# Nanobody edits against a bacterial DUF2218 domain-containing protein

Target, possibly one domain of the protein: MTPRTSLARVATASPARYLGQLCKHFAHRIPAAHDAESGWIEFPFGRCDLAADGEVLAMSVAAANDEDLARMEDVIARHLVRFAFREPPEIVWQRGEG

Starting nanobody, numbered sequentially like the target: QVKLEESGGGLVQAGGSLRLSCAASGSPISRYDVGWFRQAPGKEREFVADIDSGGGSTYYADSVKGRFTIYRDNYKNTVYLQMNSLKPEDTAVYYCNAIRPGTLTLYWGQGTQVTVSS

Co-folded model of the target and the binder:
């Protein structure tokens, strides 16, 4: 079974900080973990994998269908915007072939 | 679309408590993730706490965890921040903000002053 995927590469001066904030935020309620430059968050409707490299935060989301994929894109983007309020990010999702 | 108005700030002695209110108008607060941020004199605005829409998961900055509690009353269309064991370092203007699923627009209130005397 091939999940539907989407990727956003967000330019930021603080990719590791936002990666950590996102993972810590969700770990309160659902499985999530991170180290200094990578992390993951396991939602009931999909999964997000994160990587910090240079001045890029890479956010990869996967879900079983397009509706849940859109939910994944939205939930991750909303929380990043909240944490990065001082430097509003440009978030562009590029969907993979399903 | 949503307007936010903070209240409940004031002057309090260290160790005391205050409850801030973030009253929403123009839209149900339950549709939004709502957060509290604060800005001390001469410093950058920083995250304090938030409560997600839907199930209401809560999250706190390390500096306030265990002392502050964020909660929502959908009937009153208001999000509260209960602040206990206040320290002089908590002195700041406190702002609430809101963002709803399906949009990336971030709405801010005008702020309420909290002053903690030693």
């Amino acid at each position: 079974m091939t999940p539907r995927t989407s990727l956003a590469r967000v330019a930021t001066a603080s990719p590791a900080r936002y990666l950590g904030q996102l993972c810590k935020h969700f770990a309160h309620r659902i499985p999530a973990a991170h180290d200094a430059e990578s992390g993951w968050i396991e939602f009931p409707f999909g999964r997000c994998d994160l990587a910090a490299d240079g001045e890029v935060l890479a956010m990869s989301v996967a879900a079983a269908n397009d509706e849940d994929l859109a939910r994944m894109e939205d939930v991750i983007a909303r929380h990043l915007v909240r944490f990065a309020f001082r430097e509003p990010p440009e978030i562009v999702w590029q969907r993979g072939e399903g | 679309q949503v307007k936010l108005e903070e209240s409940g700030g004031g002057l309090v002695q260290a160790g005391g408590s205050l409850r801030l209110s973030c009253a929403a108008s123009g839209s149900p607060i339950s549709r939004y993730d709502v957060g509290w941020f604060r800005q001390a004199p001469g410093k950058e605005r920083e995250f304090v706490a938030d409560i997600d829409s839907g199930g209401g998961s809560t999250y706190y900055a390390d500096s306030v965890k265990g002392r502050f509690t964020i909660y929502r009353d959908n009937y009153k269309n208001t999000v509260y921040l209960q602040m206990n064991s206040l320290k002089p370092e908590d002195t700041a203007v406190y702002y609430c903000n809101a963002i709803r699923p399906g949009t990336l627009t971030l709405y801010w209130g005008q702020g309420t002053q909290v002053t903690v005397s030693s």

All structures and reported effects are computational predictions, not measurements.

## Asp50Trp/Leu104Val

The binder's Asp50 (CDR2) forms a salt bridge with target Arg82, while Leu104 (CDR3) lies against target Ala77, Arg78 and Val81. This pair of edits appears to impair predicted binding severely. No reliable complex emerges. Tryptophan may crowd the Arg82 site, or valine may be too short.

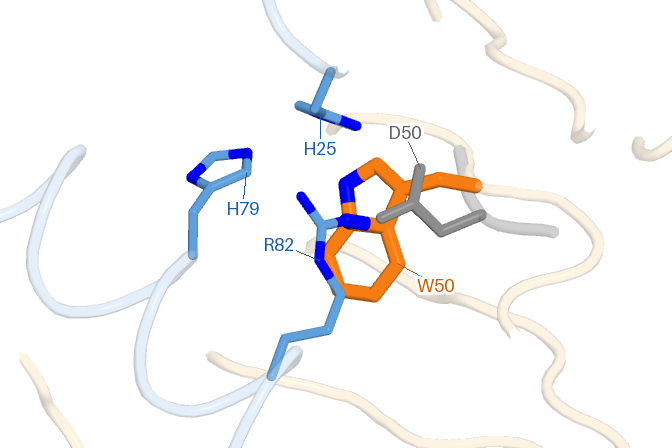
Asp50Trp beside target His25, His79 and Arg82, with the old side chain gray, the new one orange and target residues blue. Dashes in these pictures mark polar contacts in a single prediction; some don't hold up in repeat predictions, and the text doesn't count them.

## Val34Ile/Leu106Lys

Val34 (CDR1) grazes target Arg82, and Leu106 (CDR3) lightly contacts target Val81, Arg82 and Phe85. Introducing both edits greatly decreases predicted affinity. The binding mode is uncertain, but lysine plausibly suits this partly hydrophobic, already cationic patch poorly.

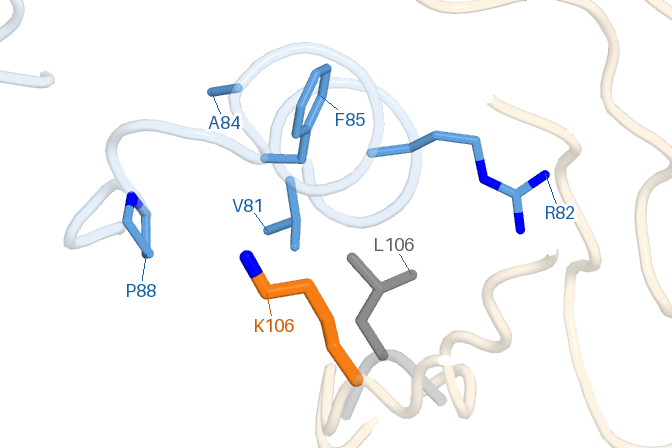
Leu106Lys beside target Val81, Arg82 and Phe85.

## Arg100Gln/Thr103Ala

In CDR3, Arg100 brushes target Arg78, and Thr103 brushes target Asp74 and Arg78. The prediction flags little or no affinity change, so the starting design remains the running best. Gln100 has no persistent contact, Ala103 only skims Asp74, and binder Asp33 adds packing against Arg78. Both edited positions seem peripheral.

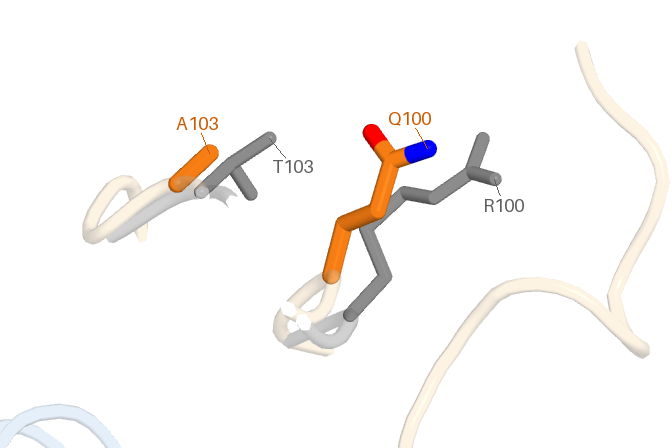
Arg100Gln/Thr103Ala, with no target residue near enough to draw.

## Asp33Tyr/Ile99Asn

Asp33 (CDR1) pairs with the charge of target Arg78, and Ile99 (CDR3) rests against target Arg78 and Val81. As modeled, the mutant binds far more weakly and has no dependable placement. Losing either the counter-charge or the hydrophobic cover around Arg78 could be responsible.

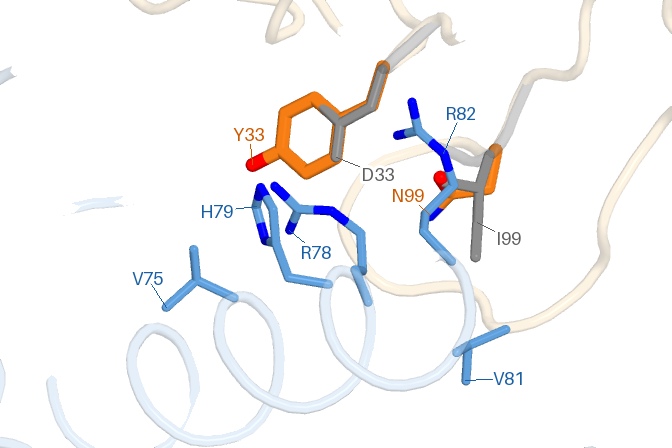
Asp33Tyr/Ile99Asn laid onto the earlier design's pose, near target Arg78, Val81 and Arg82.

## Asp50Gln

Asp50 both lies against target Arg82 and pairs with its charge. Introducing glutamine leaves predicted affinity about the same, and the edit is not kept. Gln50 hydrogen-bonds to target His79 and Arg82 and reaches His25, while binder Phe47 and Lys65 gain contact with target Phe83 and His28, respectively. These additions may offset the lost salt bridge.

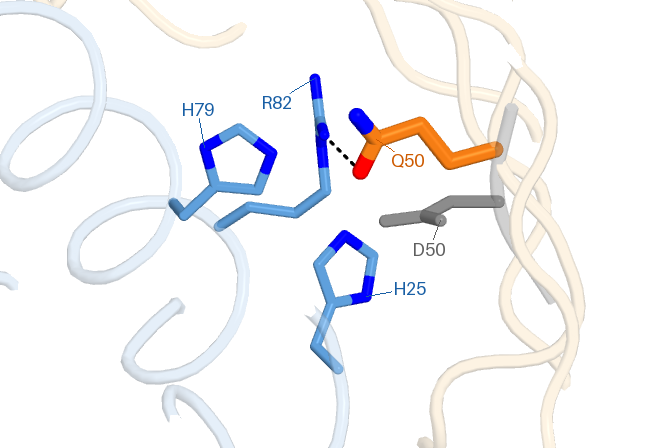
Asp50Gln beside target His25, His79 and Arg82.

## Asn97Gln/Leu104Arg

Asn97 (CDR3) hydrogen-bonds to target Arg82, and Leu104 covers target Ala77, Arg78 and Val81. The prediction flags an affinity gain, making this mutant the running best.

Gln97 keeps the hydrogen bond and adds packing against Arg82. Arg104 lies along target Val81 and Ile91 and hydrogen-bonds to the Ile91 backbone, and binder Phe47 meets target Phe83. Arginine's long stem can preserve nonpolar contact while its tip finds a polar partner, although the gain cannot be assigned to either edit alone.

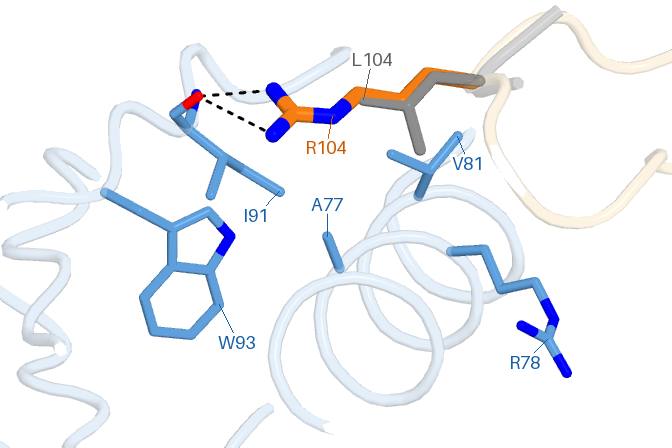
Leu104Arg among target Ala77, Arg78, Val81, Ile91 and Trp93.

## Gly102Thr/Leu106Ile

Gly102 (CDR3) makes a backbone hydrogen bond to target Asp74, and Leu106 now sits firmly against target Val81, Arg82 and Phe85. Modeled together, the edits appear to impair binding greatly, leaving the docking unresolved. Both new residues branch close to the backbone, which may distort CDR3.

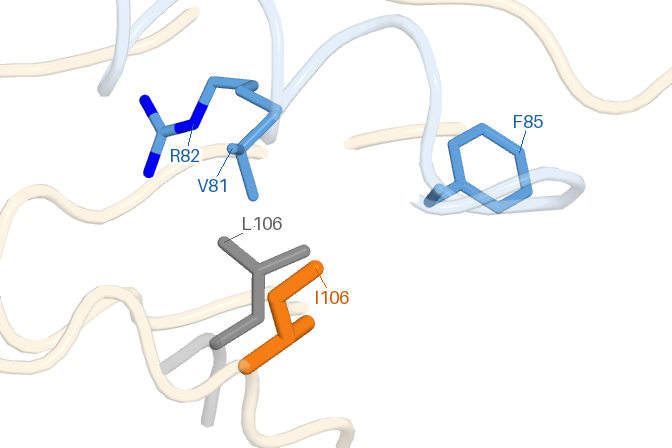
Leu106Ile beside target Val81, Arg82 and Phe85.

## Gly102Ser/Leu106Ala

Smaller replacements go into the same positions, where Gly102 bonds to target Asp74 and Leu106 covers target Val81, Arg82 and Phe85. Introducing them sharply decreases predicted affinity, with no credible complex. The loop may need glycine's conformational freedom, or alanine may leave the hydrophobic patch uncovered.

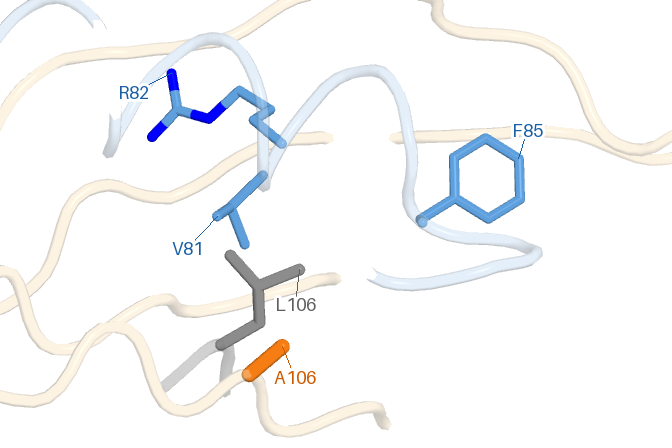
Leu106Ala beside target Val81, Arg82 and Phe85.

## Asp50Asn/Leu106Met

Asp50 neutralizes target Arg82, which Leu106 also touches, along with Val81 and Phe85. The prediction flags a large affinity loss and gives no trustworthy orientation. Asparagine has neither aspartate's charge nor glutamine's reach, and methionine may fit less snugly than leucine. Either could explain the result.

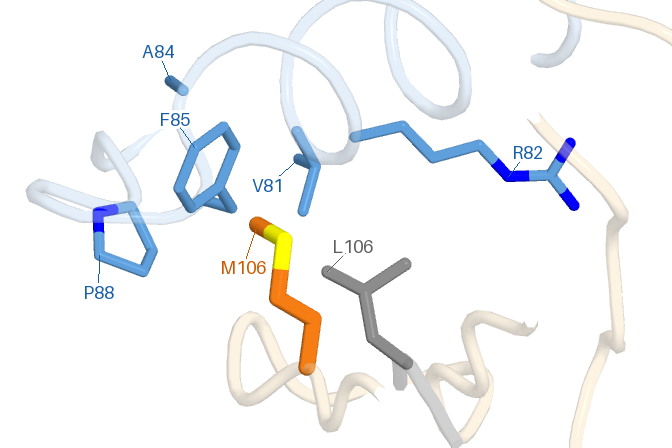
Leu106Met beside target Val81, Arg82 and Phe85.

## Val34Ile/Asp50Glu

Val34 lies at the fringe of target Arg82, and Asp50 makes a salt bridge to it. This combination appears to enhance modeled binding and becomes the running best.

Glu50 retains the salt bridge, hydrogen-bonds to target His25 and His79, and rests against His25. Around Arg82, binder Asp33 and Gln97 gain backbone hydrogen bonds and Phe37 gains packing, while Ile99 and Leu106 lose theirs. Glutamate probably helps by combining charge with reach, but Ile34, though still marginal at the interface, may contribute. Its presence here also points to Leu106Lys as the likelier cause of the earlier Val34Ile/Leu106Lys loss.

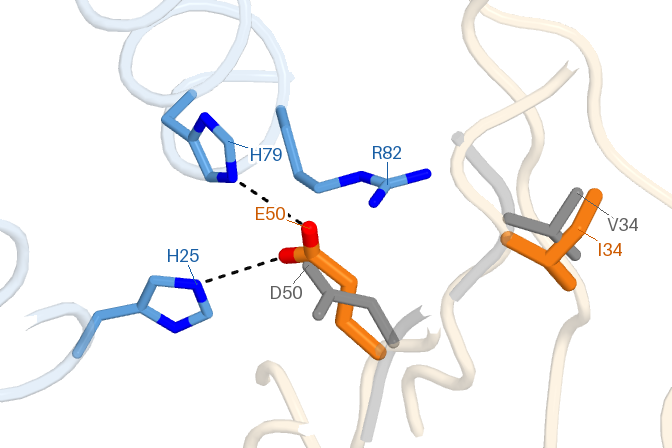
Val34Ile/Asp50Glu with target His25, His79 and Arg82.

## Asp33Leu/Ser57Gly

Asp33 has a salt bridge to target Arg78 and a backbone hydrogen bond to Arg82, while Ser57 (CDR2) just reaches target Arg29. Introducing these edits lowers predicted affinity steeply, and no convincing arrangement is found. As with Asp33Tyr/Ile99Asn, Arg78 loses its counter-charge, a likely cause, though glycine could also loosen CDR2.

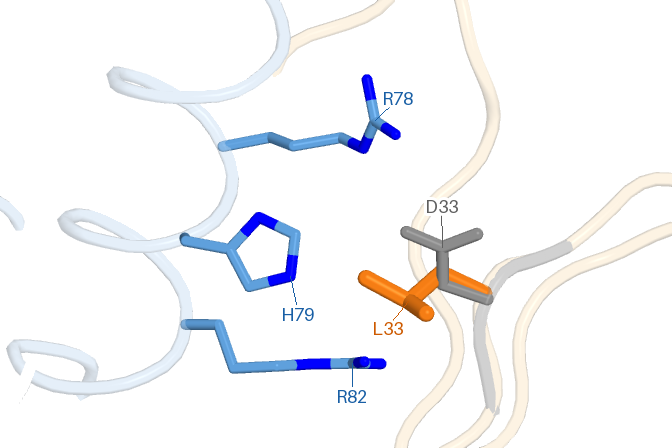
Asp33Leu laid onto the earlier design's pose, near target Arg78, His79 and Arg82.

## Asp52Leu

Asp52 (CDR2) makes no lasting contact with the target. The prediction flags an affinity gain, and this mutant becomes the running best. Leu52 only grazes target His79, so the contacts do not explain the improvement. Removing an unpaired charge from the interface edge is one possibility.

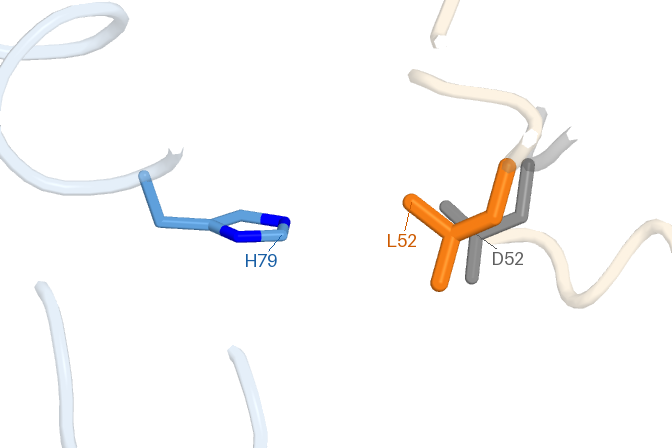
Asp52Leu beside target His79.

## Tyr59Val/Ile99Tyr

Tyr59 (CDR2) spreads across target His25, Phe26, His28 and Arg29, and Ile99 lies against target Arg78 and Val81. The modeled mutant appears to bind much more weakly, without a well-defined position. Valine probably cannot replace the broad aromatic surface at position 59, and tyrosine may be too bulky at 99.

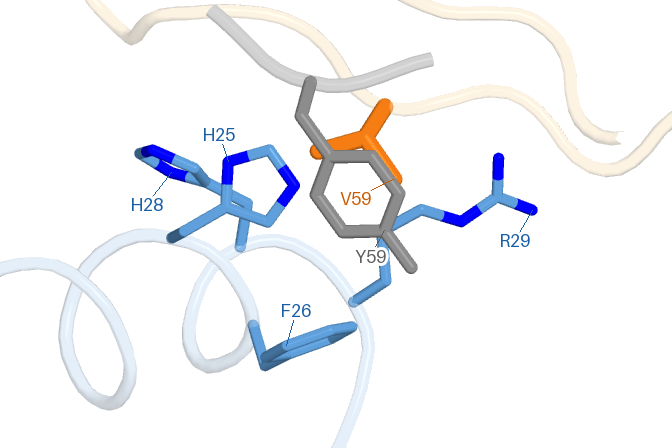
Tyr59Val beside target His25, Phe26, His28 and Arg29.

## Ile34Ala/Leu52Lys

Ile34 and Leu52 make glancing contact with target Arg82 and His79, respectively. Introducing both edits greatly decreases predicted affinity, and the complex becomes uncertain. Such light contacts hardly account for this. Alanine may leave a cavity in the nanobody core, or lysine may be repelled by the target's arginines.

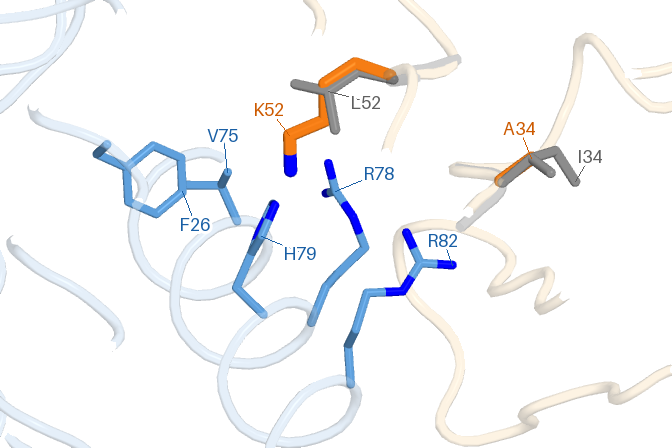
Ile34Ala/Leu52Lys laid onto the earlier design's pose, near target Arg78, His79 and Arg82.

## Ser57Asp/Thr58Met

In CDR2, Ser57 skims target Arg29, while Thr58 hydrogen-bonds to it, partly through the backbone. The prediction flags essentially unchanged affinity, and the edits are not kept. Asp57 lies against Arg29 and forms a salt bridge, but Met58 retains only faint contact. One polar attachment seems to substitute for another.

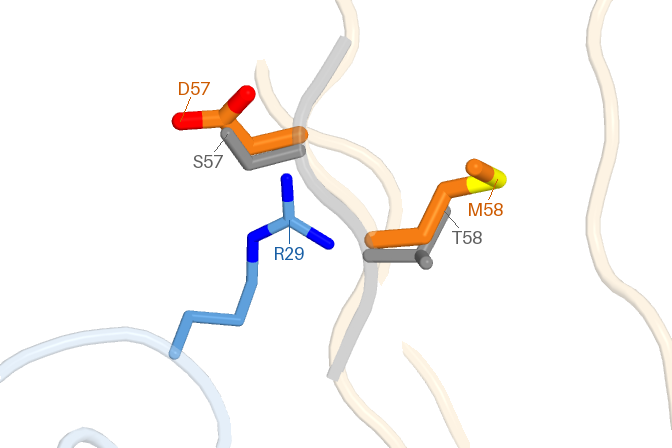
Ser57Asp/Thr58Met beside target Arg29.

## Glu50Gly/Tyr59Val

Glu50 links target His25, His79 and Arg82, and Tyr59 covers target His25, Phe26, His28 and Arg29. In the model, this pair appears to impair binding heavily, with no reliable docking. Both edits strip side-chain contacts from the surface around His25, probably leaving CDR2 little grip.

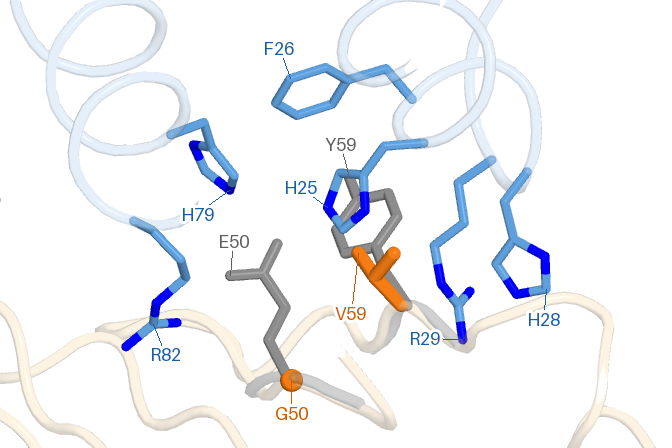
Glu50Gly/Tyr59Val laid onto the earlier design's pose, near target His25, Phe26, His28, Arg29, His79 and Arg82.

## Val34Ile/Asp50Glu/Asp52Leu/Asn97Gln/Leu104Arg

The best design overall carries these edits. It is predicted to bind far better than the starting nanobody, although confidence in its interface is only moderate.

Final sequence: QVKLEESGGGLVQAGGSLRLSCAASGSPISRYDIGWFRQAPGKEREFVAEILSGGGSTYYADSVKGRFTIYRDNYKNTVYLQMNSLKPEDTAVYYCQAIRPGTRTLYWGQGTQVTVSS

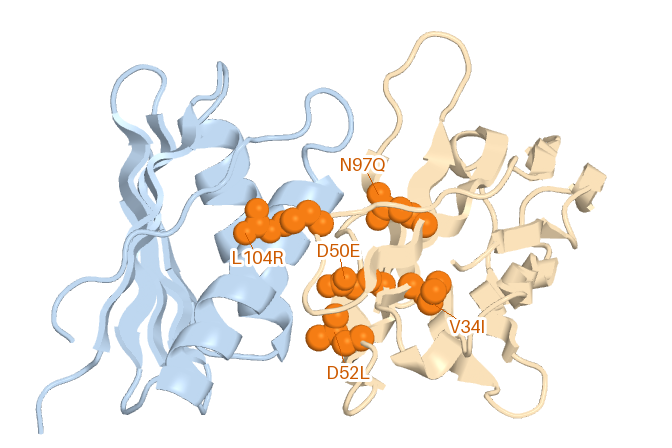
The whole final complex, with the target pale blue, the binder pale orange and side chains that differ from the start as orange spheres.

## What the target wants from a binder

The predictions favor acidic and polar partners for the target's helical Arg78 and Arg82. Binder Asp33 pairs with Arg78, Gln97 hydrogen-bonds to Arg82, and Glu50 has the length to join Arg82 to His25 and His79. Nearby, leucine is preferred to aspartate at position 52.

They also favor nonpolar cover on either side. Binder Ile99 and Leu106 meet target Val81, and Leu106 joins framework Phe37, Arg45 and Trp108 around target Phe85. Aromatic Tyr59 spans the target's His25, Phe26, His28 and Arg29, with Phe47 against His25 and Phe83. At the edges, binder Arg104 reaches the backbone of target Ile91, Gly102 bonds to target Asp74, and Arg29 accepts either hydrogen bonds or a salt bridge. Binder positions 100 and 103 appear tolerant.

The predictions disfavor removing the charge at binder position 33, shrinking Tyr59, replacing Ile99, Gly102 or Leu106, putting tryptophan, asparagine or glycine at 50, alanine at 34, or lysine at 52. Each of these warnings comes from paired edits, so the responsibility of any single substitution remains an inference.